# A nanobody against an AP2-like integrase N-terminal domain

This site asks a binder to solve two chemical problems at once. Its strands offer backbone groups for hydrogen bonding, while its helical face mixes hydrophobic side chains with acids and bases, whose charges are costly to bury without a partner. The target is an AP2-like integrase N-terminal domain-containing protein from Candidatus Saccharibacteria, and the binder is a nanobody. All structures and outcomes here come from computational predictions assessed at the interface, not from measurements.

Target sequence: MAYIRKFKTGSDATGVQVCYKERGKVVRTVHVGSAKTEKGITKLLKKAQAIIDEEKTPMFNLDKFNG

Starting nanobody: EVQLVESGGGLVQPGGSLRLSCTTSTSISSLALTGWYRQAPGKQRELVASIDSGGNTDYADSMKGRFTISRDNARNTVFLEMNNLTTEDTAVYYCNALVFEDEYLIISYWGQGTQVTVSS

A model of the two together, with the target as the first chain:
């Protein structure tokens, strides 16, 4: 099960992570990035959703990785 | 649990128009990001358009000038207006919402999808 987490960084920026939970525990965390603007955070949220989608079907994405 | 319900899909001729609707079971104010995605047979699901909490819109390059995303906050509904449709626009269109469960936790929800078929 995957979800998106926001957090404050030490530079007043907002960080975004994708977290994977199995049997009630976080088992994997993927750092997406950080941004100081609302528009930057929105871009990170789109990347987070793309990471989640890519993880669900990794075989279809073997030839192409987008960060 | 948040539910998203799409409607407005169907069969349309090339050059035609459709308006898709996505009604959410939660307030628009709880949405960090709402968007429309589409998936054609044998292809990956791709982002079509998004609208953020501030009302700022963004579009995939291939949809520029033909598609418009908008919302009606009073009705908890997000729309996708599609104009000048071609057979390449044939796909299942999905509504997606990134919903604040709290200040730091965001959950992604998907609608069931609505079929858009462009054929003469």
């Amino acid at each position: 099960m995957a979800y998106i987490r926001k957090f404050k960084t030490g530079s007043d920026a907002t960080g975004v992570q994708v977290c994977y939970k199995e049997r009630g525990k976080v088992v994997r965390t993927v750092h997406v990035g950080s941004a100081k603007t609302e528009k930057g955070i929105t871009k990170l949220l789109k990347k987070a959703q793309a990471i989640i989608d890519e993880e669900k079907t990794p075989m279809f994405n073997l030839d192409k990785f987008n960060g | 649990e948040v539910q998203l319900v799409e409607s407005g899909g169907g069969l349309v001729q090339p050059g035609g128009s459709l308006r898709l609707s996505c009604t959410t079971s939660t307030s628009i104010s709880s949405l960090a990001l709402t968007g429309w995605y589409r998936q054609a047979p044998g292809k990956q699901r791709e982002l079509v358009a998004s609208i953020d909490s501030g009302g700022n819109t963004d579009y995939a390059d291939s949809m520029k000038g033909r598609f418009t995303i908008s919302r009606d906050n009073a009705r908890n509904t997000v729309f996708l207006e599609m104009n000048n449709l071609t057979t390449e626009d044939t796909a299942v269109y999905y509504c997606n919402a990134l919903v604040f469960e709290d200040e730091y936790l965001i959950i992604s929800y998907w609608g069931q999808g609505t079929q858009v078929t462009v054929s003469s």

Numbering runs sequentially along each chain, without an antibody numbering scheme. At the start, the binder's third variable loop, CDR3, pairs its backbone with target Ile4 and Lys6. CDR1, CDR2 and the framework meet the helical face, from target Glu38 to Asp53. Each candidate changes the binder and is compared with the baseline, the best design so far.

1. The first candidate changes leucine 33 to lysine and leucine 98 to lysine. Leu33, in CDR1, rests against target Thr42, and Leu98, in CDR3, against target Ile4 and Leu45. Versus the baseline, this variant is predicted to be a far weaker binder, and it is dropped. No reliable pose emerges. Burying charge where leucines sat, near the target's own lysines, is plausibly costly, though the two effects cannot be separated.

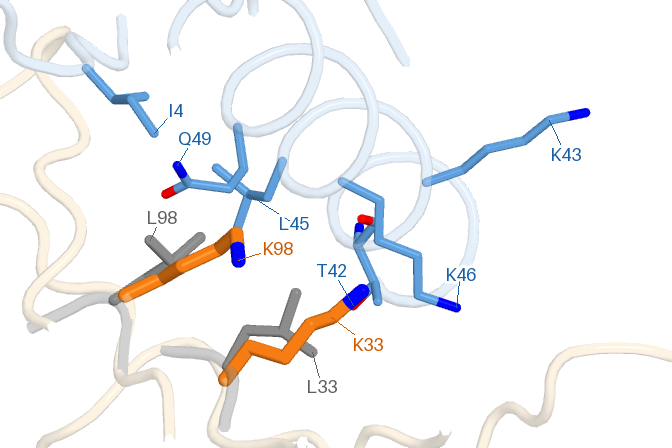
Leucine 33 to lysine and leucine 98 to lysine, laid onto the baseline's pose near target Ile4, Thr42, Leu45 and Lys46, with old side chains gray, new ones orange and target residues blue. Each close-up shows one of several predicted models, with close polar atoms joined by dashes; the text counts only contacts that most of the models share.

2. Next come aspartate 58 to glutamate and glutamate 103 to tryptophan. Asp58, in CDR2, forms a salt bridge with target Lys46, while Glu103, in CDR3, only grazes target Lys6. The predicted outcome for engagement of the target is a large loss, so the baseline stands. Glu58 keeps the salt bridge and Trp103 finds no steady partner, so the contacts do not explain the result.

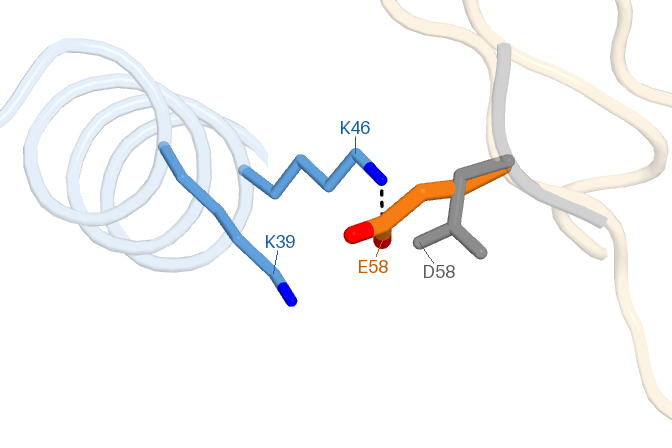
Aspartate 58 to glutamate, with target Lys39 and Lys46.

3. This candidate changes glycine 54 to serine and isoleucine 107 to phenylalanine. Gly54, in CDR2, has no steady target contact, and Ile107, in CDR3, lies against target Tyr3. On this prediction, the pair makes binding stronger, and both changes enter the baseline. Ser54 hydrogen-bonds to target Glu38, and Phe107 reaches target Met1 as well as Tyr3. A hydroxyl suits a carboxylate and a ring offers broad nonpolar contact, so either could account for the gain.

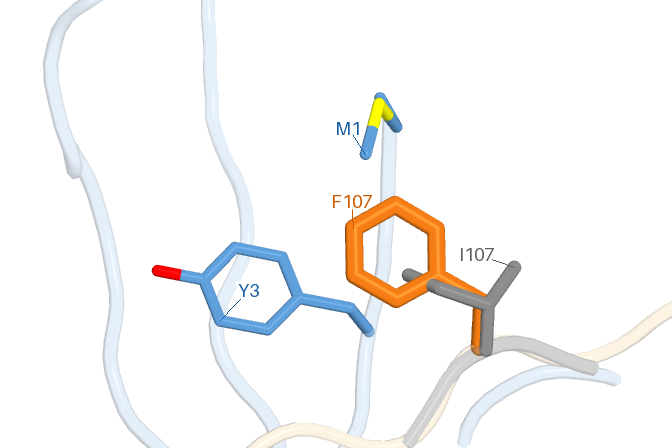
Isoleucine 107 to phenylalanine, with target Met1 and Tyr3.

4. Here the changes are serine 53 to valine and leucine 98 to tyrosine. Ser53, in CDR2, hydrogen-bonds to target Glu38, and Leu98 sits against target Ile4 and Leu45. Predicted binding drops steeply, and neither change is kept. Val53, lacking a hydroxyl, merely brushes Glu38. Tyr98 keeps Leu45 and hydrogen-bonds to target Gln49, but leaves Ile4. The pose shifts: binder Tyr37 and Gln44 gain contacts, while Ser54 loses Glu38 and Phe107 loses Met1 and Tyr3. The new contacts apparently cannot repay those losses.

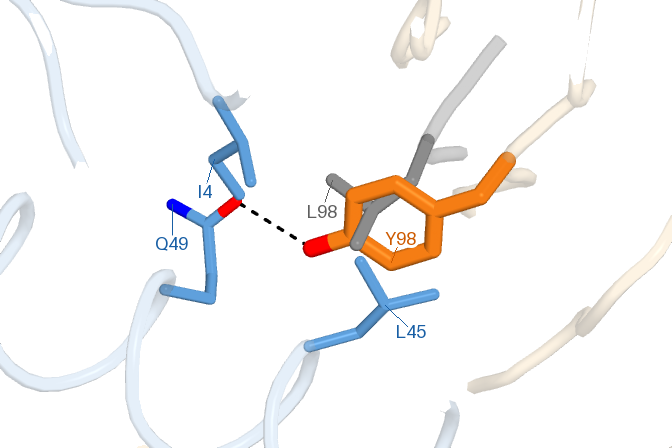
Leucine 98 to tyrosine, with target Ile4, Leu45 and Gln49.

5. Two CDR3 residues change: leucine 105 to isoleucine and phenylalanine 107 to proline. Both touch target Tyr3, and Phe107 also meets target Met1. The variant is likely to bind far less avidly than the baseline and is set aside. Ile105 adds contact with target Arg5, but Pro107 loses Met1 and hardly reaches Tyr3. Elsewhere, binder Leu33 and Asn96 gain contacts, and Ser50 loses its hydrogen bond to target Lys46. Proline is the likelier cause, since it covers little surface and constrains the backbone beside the paired strand.

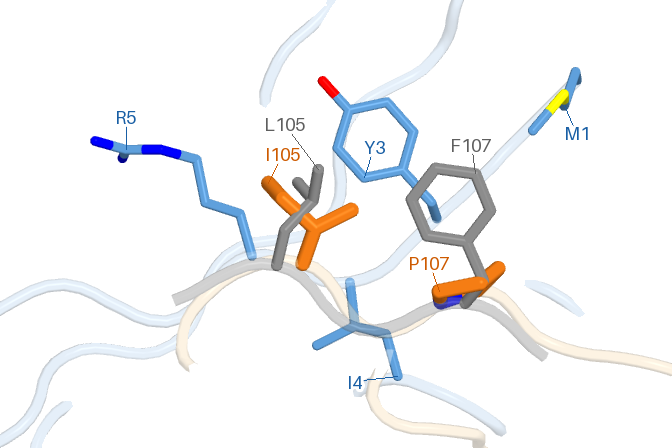
Leucine 105 to isoleucine and phenylalanine 107 to proline, with target Met1, Tyr3 and Arg5.

6. The next pair is tyrosine 104 to glutamate and isoleucine 106 to arginine. These CDR3 residues make backbone hydrogen bonds with target Lys6 and Ile4, respectively. Both also lean on Lys6, and Ile106 touches target Leu45. Versus the baseline, the variant is predicted to be a much weaker binder, and it is discarded. The prediction cannot place it with confidence. Both new residues could still make backbone bonds, which suggests that the pairing also depends on suitable side chains.

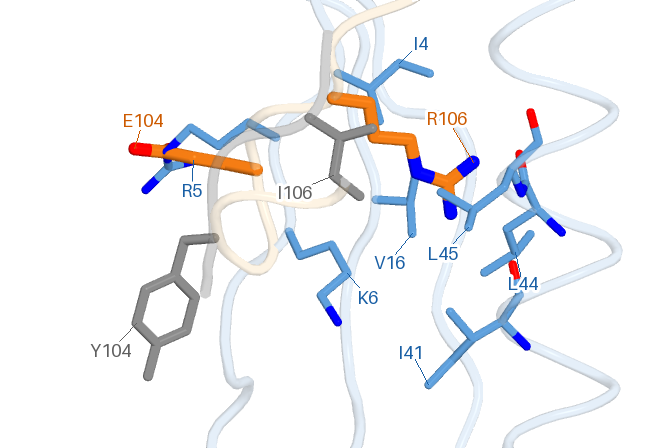
Tyrosine 104 to glutamate and isoleucine 106 to arginine, laid onto the baseline's pose near target Ile4, Lys6 and Leu45.

7. This candidate combines serine 30 to asparagine with leucine 105 to isoleucine. Ser30, in CDR1, has no steady partner on the target, and Leu105 touches target Tyr3. The computed outcome for engagement is an improvement, and both changes are carried forward. Asn30 stays off the interface, while Ile105 contacts target Tyr3 and Arg5. Isoleucine's branched side chain favors an extended backbone and may suit this strand, although Asn30 could help indirectly. The result also points to proline as the problem in candidate 5.

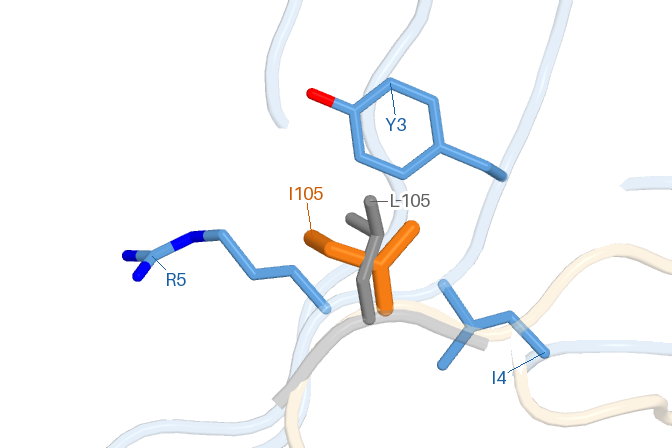
Leucine 105 to isoleucine, with target Tyr3, Ile4 and Arg5.

8. Now the changes are aspartate 58 to alanine and leucine 98 to valine. Asp58 pairs with target Lys46, and Leu98 fits against target Ile4 and Leu45. On this prediction, binding becomes much weaker, so the baseline stays. No dependable pose is found. Alanine cannot form the salt bridge, and the shorter valine may fit the hydrophobic patch poorly; either could be responsible.

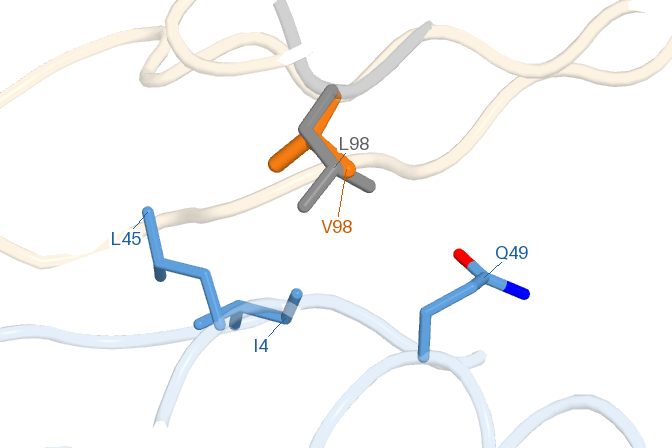
Leucine 98 to valine, laid onto the baseline's pose near target Ile4, Leu45 and Gln49.

9. This candidate changes serine 50 to leucine and phenylalanine 107 to tyrosine. Ser50, in CDR2, now only skims target Lys46, while Phe107 covers target Met1 and Tyr3. Predicted binding stays level, and neither change is adopted. Leu50 settles against Lys46, and Tyr107 keeps the ring's contacts. However, binder Leu33 loses target Thr42 and binder Trp110 loses target Gln49, so gains and losses may cancel.

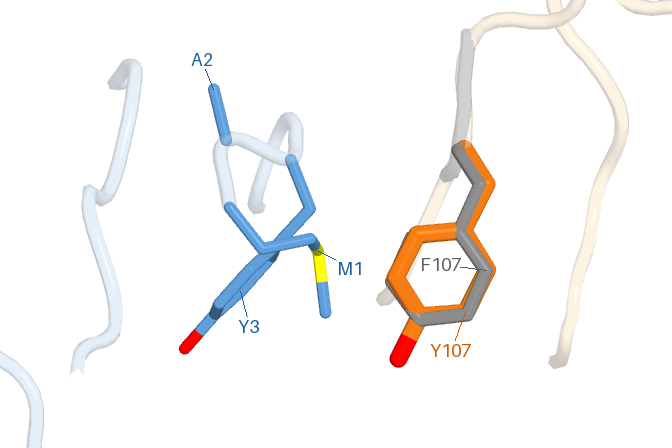
Phenylalanine 107 to tyrosine, with target Met1, Ala2 and Tyr3.

10. Next are aspartate 58 to threonine and leucine 98 to tryptophan, again at the salt bridge to target Lys46 and the contact with target Ile4 and Leu45. The variant is likely to bind much less avidly than the baseline and is dropped. Its placement on the target is uncertain. Threonine lacks the charge, and tryptophan may crowd the patch. Smaller, larger and charged residues at 98 have now all fared badly, though always alongside another change.

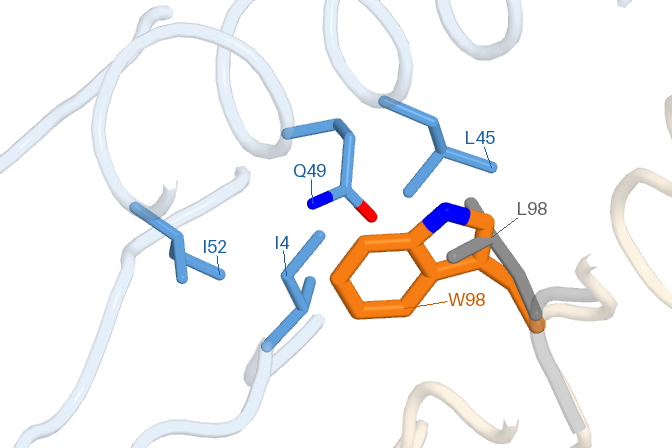
Leucine 98 to tryptophan, with target Ile4, Leu45, Gln49 and Ile52.

11. Here leucine 31 to isoleucine accompanies phenylalanine 100 to tyrosine. Leu31, in CDR1, makes no lasting target contact, and Phe100, in CDR3, just brushes target Lys6. Versus the baseline, this variant is predicted to be the stronger binder, and it takes over with both changes. Tyr100 hydrogen-bonds to Lys6, binder Ile106 regains contact with target Leu45, and Ile31 remains off the interface. The added hydroxyl plausibly gives the lysine a polar partner, though its effect is not isolated.

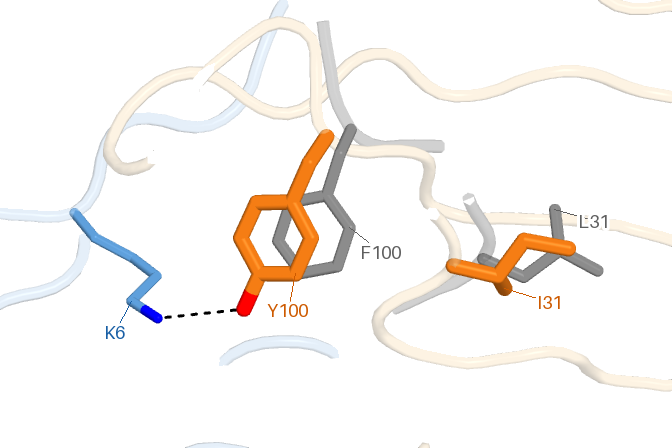
Phenylalanine 100 to tyrosine and leucine 31 to isoleucine, with target Lys6.

12. This candidate changes isoleucine 31 to leucine and phenylalanine 107 to proline. Ile31 has no steady target contact, while Phe107 lies against target Met1 and Tyr3. The predicted outcome for engagement is a heavy loss, and the baseline holds. Leu31 gains no partner, and Pro107 scarcely meets Tyr3. Binder Ser54 loses target Glu38, and target Leu45 exchanges binder Ile106 for Leu33. Proline again seems the likely cause.

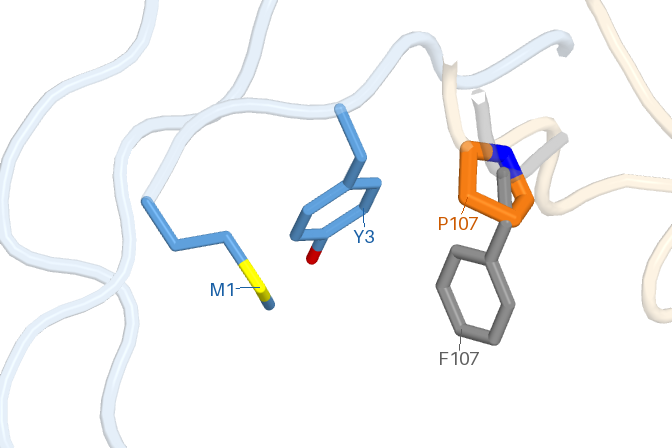
Phenylalanine 107 to proline, with target Met1 and Tyr3.

13. The changes are isoleucine 28 to leucine and aspartate 52 to threonine. Ile28, in CDR1, has no regular target partner, while Asp52, in CDR2, sits close to the like charge of target Glu38. On this prediction, binding is essentially no different, and the baseline is retained. Leu28 stays off the interface, Thr52 touches target Thr42, and binder Ile106 loses target Leu45. Removing a repulsion looks attractive, but this one may be mild, perhaps screened by water.

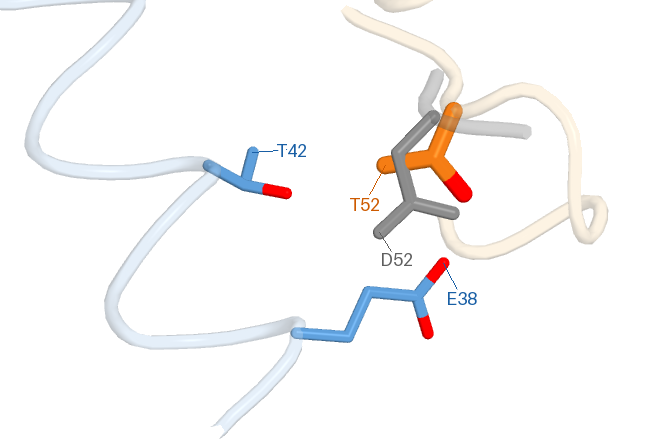
Aspartate 52 to threonine, with target Glu38 and Thr42.

14. Next, aspartate 52 to serine is paired with phenylalanine 107 to proline. Asp52 neighbors target Glu38, and Phe107 contacts target Met1 and Tyr3. Predicted binding falls sharply, so neither change is kept. Ser52 only grazes Glu38 and target Thr42, and Pro107 keeps just a faint touch on Tyr3. Binder Gln44 gains target Met59, while Ile106 loses target Leu45. Proline has now accompanied a large loss with three different partner changes, which strongly implicates it.

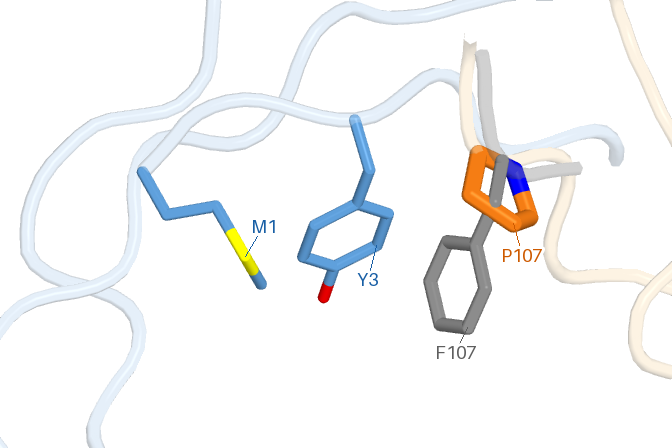
Phenylalanine 107 to proline, with target Met1 and Tyr3.

15. This candidate changes aspartate 52 to threonine and aspartate 102 to threonine. Asp52 lies near target Glu38, and Asp102, in CDR3, has no steady target contact. The variant is likely to bind about as well as the baseline, which stays in place. Thr52 again meets target Thr42, and Thr102 finds no partner. Neither charge appears to matter much.

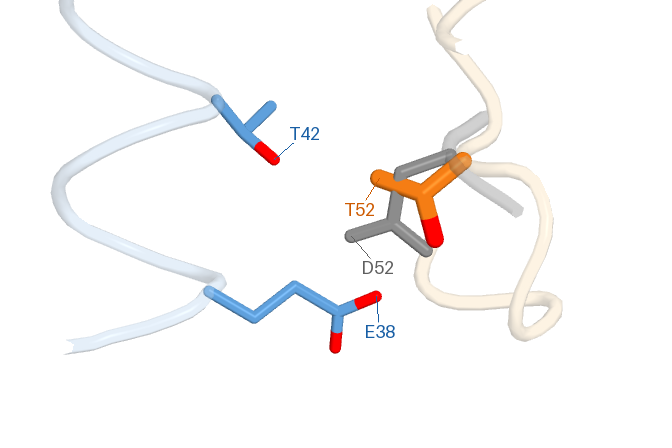
Aspartate 52 to threonine, with target Glu38 and Thr42.

16. Here threonine 34 to valine joins aspartate 52 to threonine. Thr34, in CDR1, does not steadily touch the target, and Asp52 sits beside target Glu38. Versus the baseline, the variant is predicted to be an equally good binder, and it is not adopted. Val34 remains out of contact, Thr52 rests on target Thr42, and binder Asn56 gains a hydrogen bond to Glu38. With Ser53 and Ser54 already serving that carboxylate, another donor may add little.

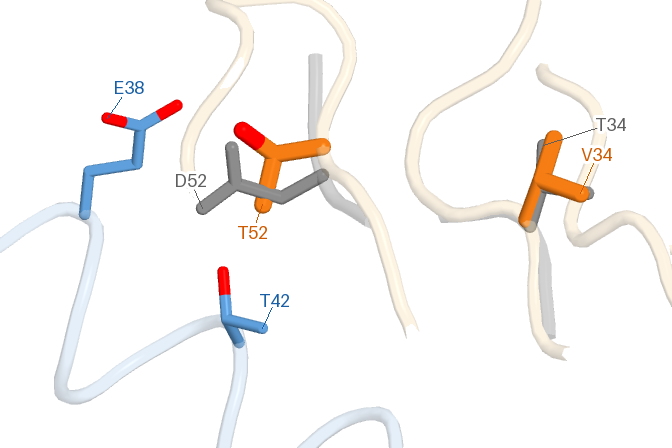
Aspartate 52 to threonine and threonine 34 to valine, with target Glu38 and Thr42.

17. The changes are aspartate 102 to threonine and phenylalanine 107 to isoleucine. Asp102 lacks a steady target partner, while Phe107 spans target Met1 and Tyr3. The computed outcome for engagement is about even, so the baseline remains. Thr102 makes no lasting contact, and Ile107 keeps Tyr3 but gives up Met1. Covering Tyr3 therefore seems to be what counts, and Ser54 may have supplied much of the gain in candidate 3.

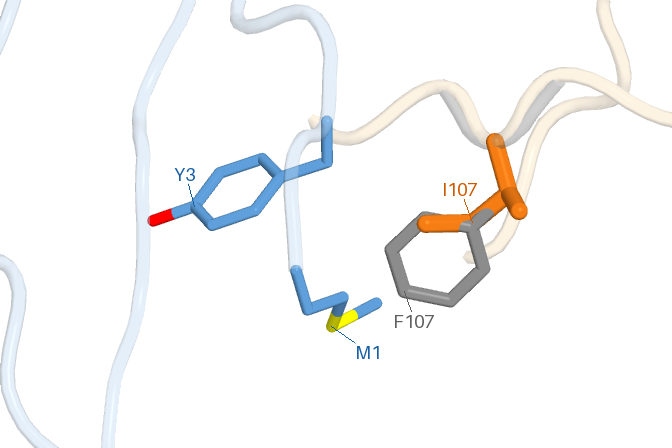
Phenylalanine 107 to isoleucine, with target Met1 and Tyr3.

18. This candidate changes glutamate 103 to threonine and phenylalanine 107 to glycine. Glu103 lightly touches target Lys6, and Phe107 rests on target Met1 and Tyr3. On this prediction, binding becomes far weaker, and the pair is discarded. Thr103 still brushes Lys6, but Gly107 has no steady contact. Uncovering Tyr3 and loosening the backbone probably explain the loss, although position 103 may contribute, as it also changed in candidate 2.

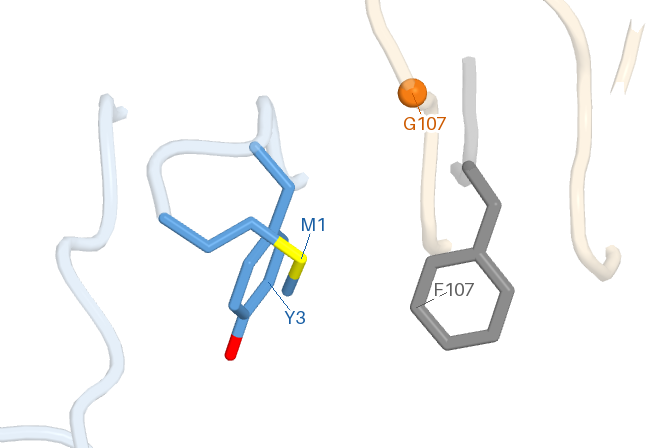
Phenylalanine 107 to glycine, with target Met1 and Tyr3.

The best design overall is candidate 11, which carries Asn30, Ile31, Ser54, Tyr100, Ile105 and Phe107. It is predicted to bind far better than the starting nanobody, with a confidently modelled interface.

Final nanobody: EVQLVESGGGLVQPGGSLRLSCTTSTSISNIALTGWYRQAPGKQRELVASIDSSGNTDYADSMKGRFTISRDNARNTVFLEMNNLTTEDTAVYYCNALVYEDEYIIFSYWGQGTQVTVSS

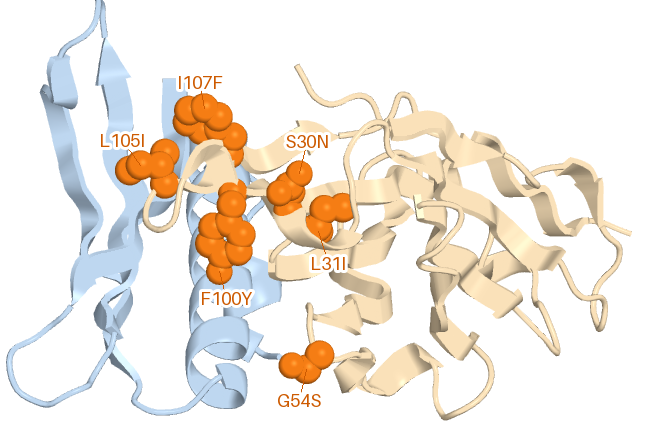
The whole final complex, with the target pale blue, the binder pale orange and side chains that differ from the start as orange spheres.

Along the target's strand, the predictions favor backbone pairing through binder Tyr104 and Ile106, with Ile106 and Leu98 covering target Ile4 and Leu45. They favor isoleucine at binder position 105, against target Tyr3 and Arg5, and tyrosine at 100, hydrogen-bonded to target Lys6. Binder position 107 needs a substantial hydrophobic side chain against target Tyr3: phenylalanine, tyrosine and isoleucine all serve.

On the helical face, the predictions favor small hydroxyl side chains at binder positions 53 and 54 for target Glu38, aspartate at 58 for target Lys46, and leucine at 33 against target Thr42 and Lys46. Throughout the best design's rim, further contacts persist from the start: binder Leu47 with target Lys46, Arg45 with target Asp53, and Ser108 and Trp110 with target Gln49. None of these four was varied. Binder positions 52 and 102 tolerate threonine without gain.

The clearest thing to avoid is proline at binder position 107, followed by glycine there. The predictions also disfavor charged side chains at 33, 98, 104 and 106, and replacing Ser53, Asp58, Leu98 or Glu103, although those warnings rest on paired changes whose individual effects remain unresolved.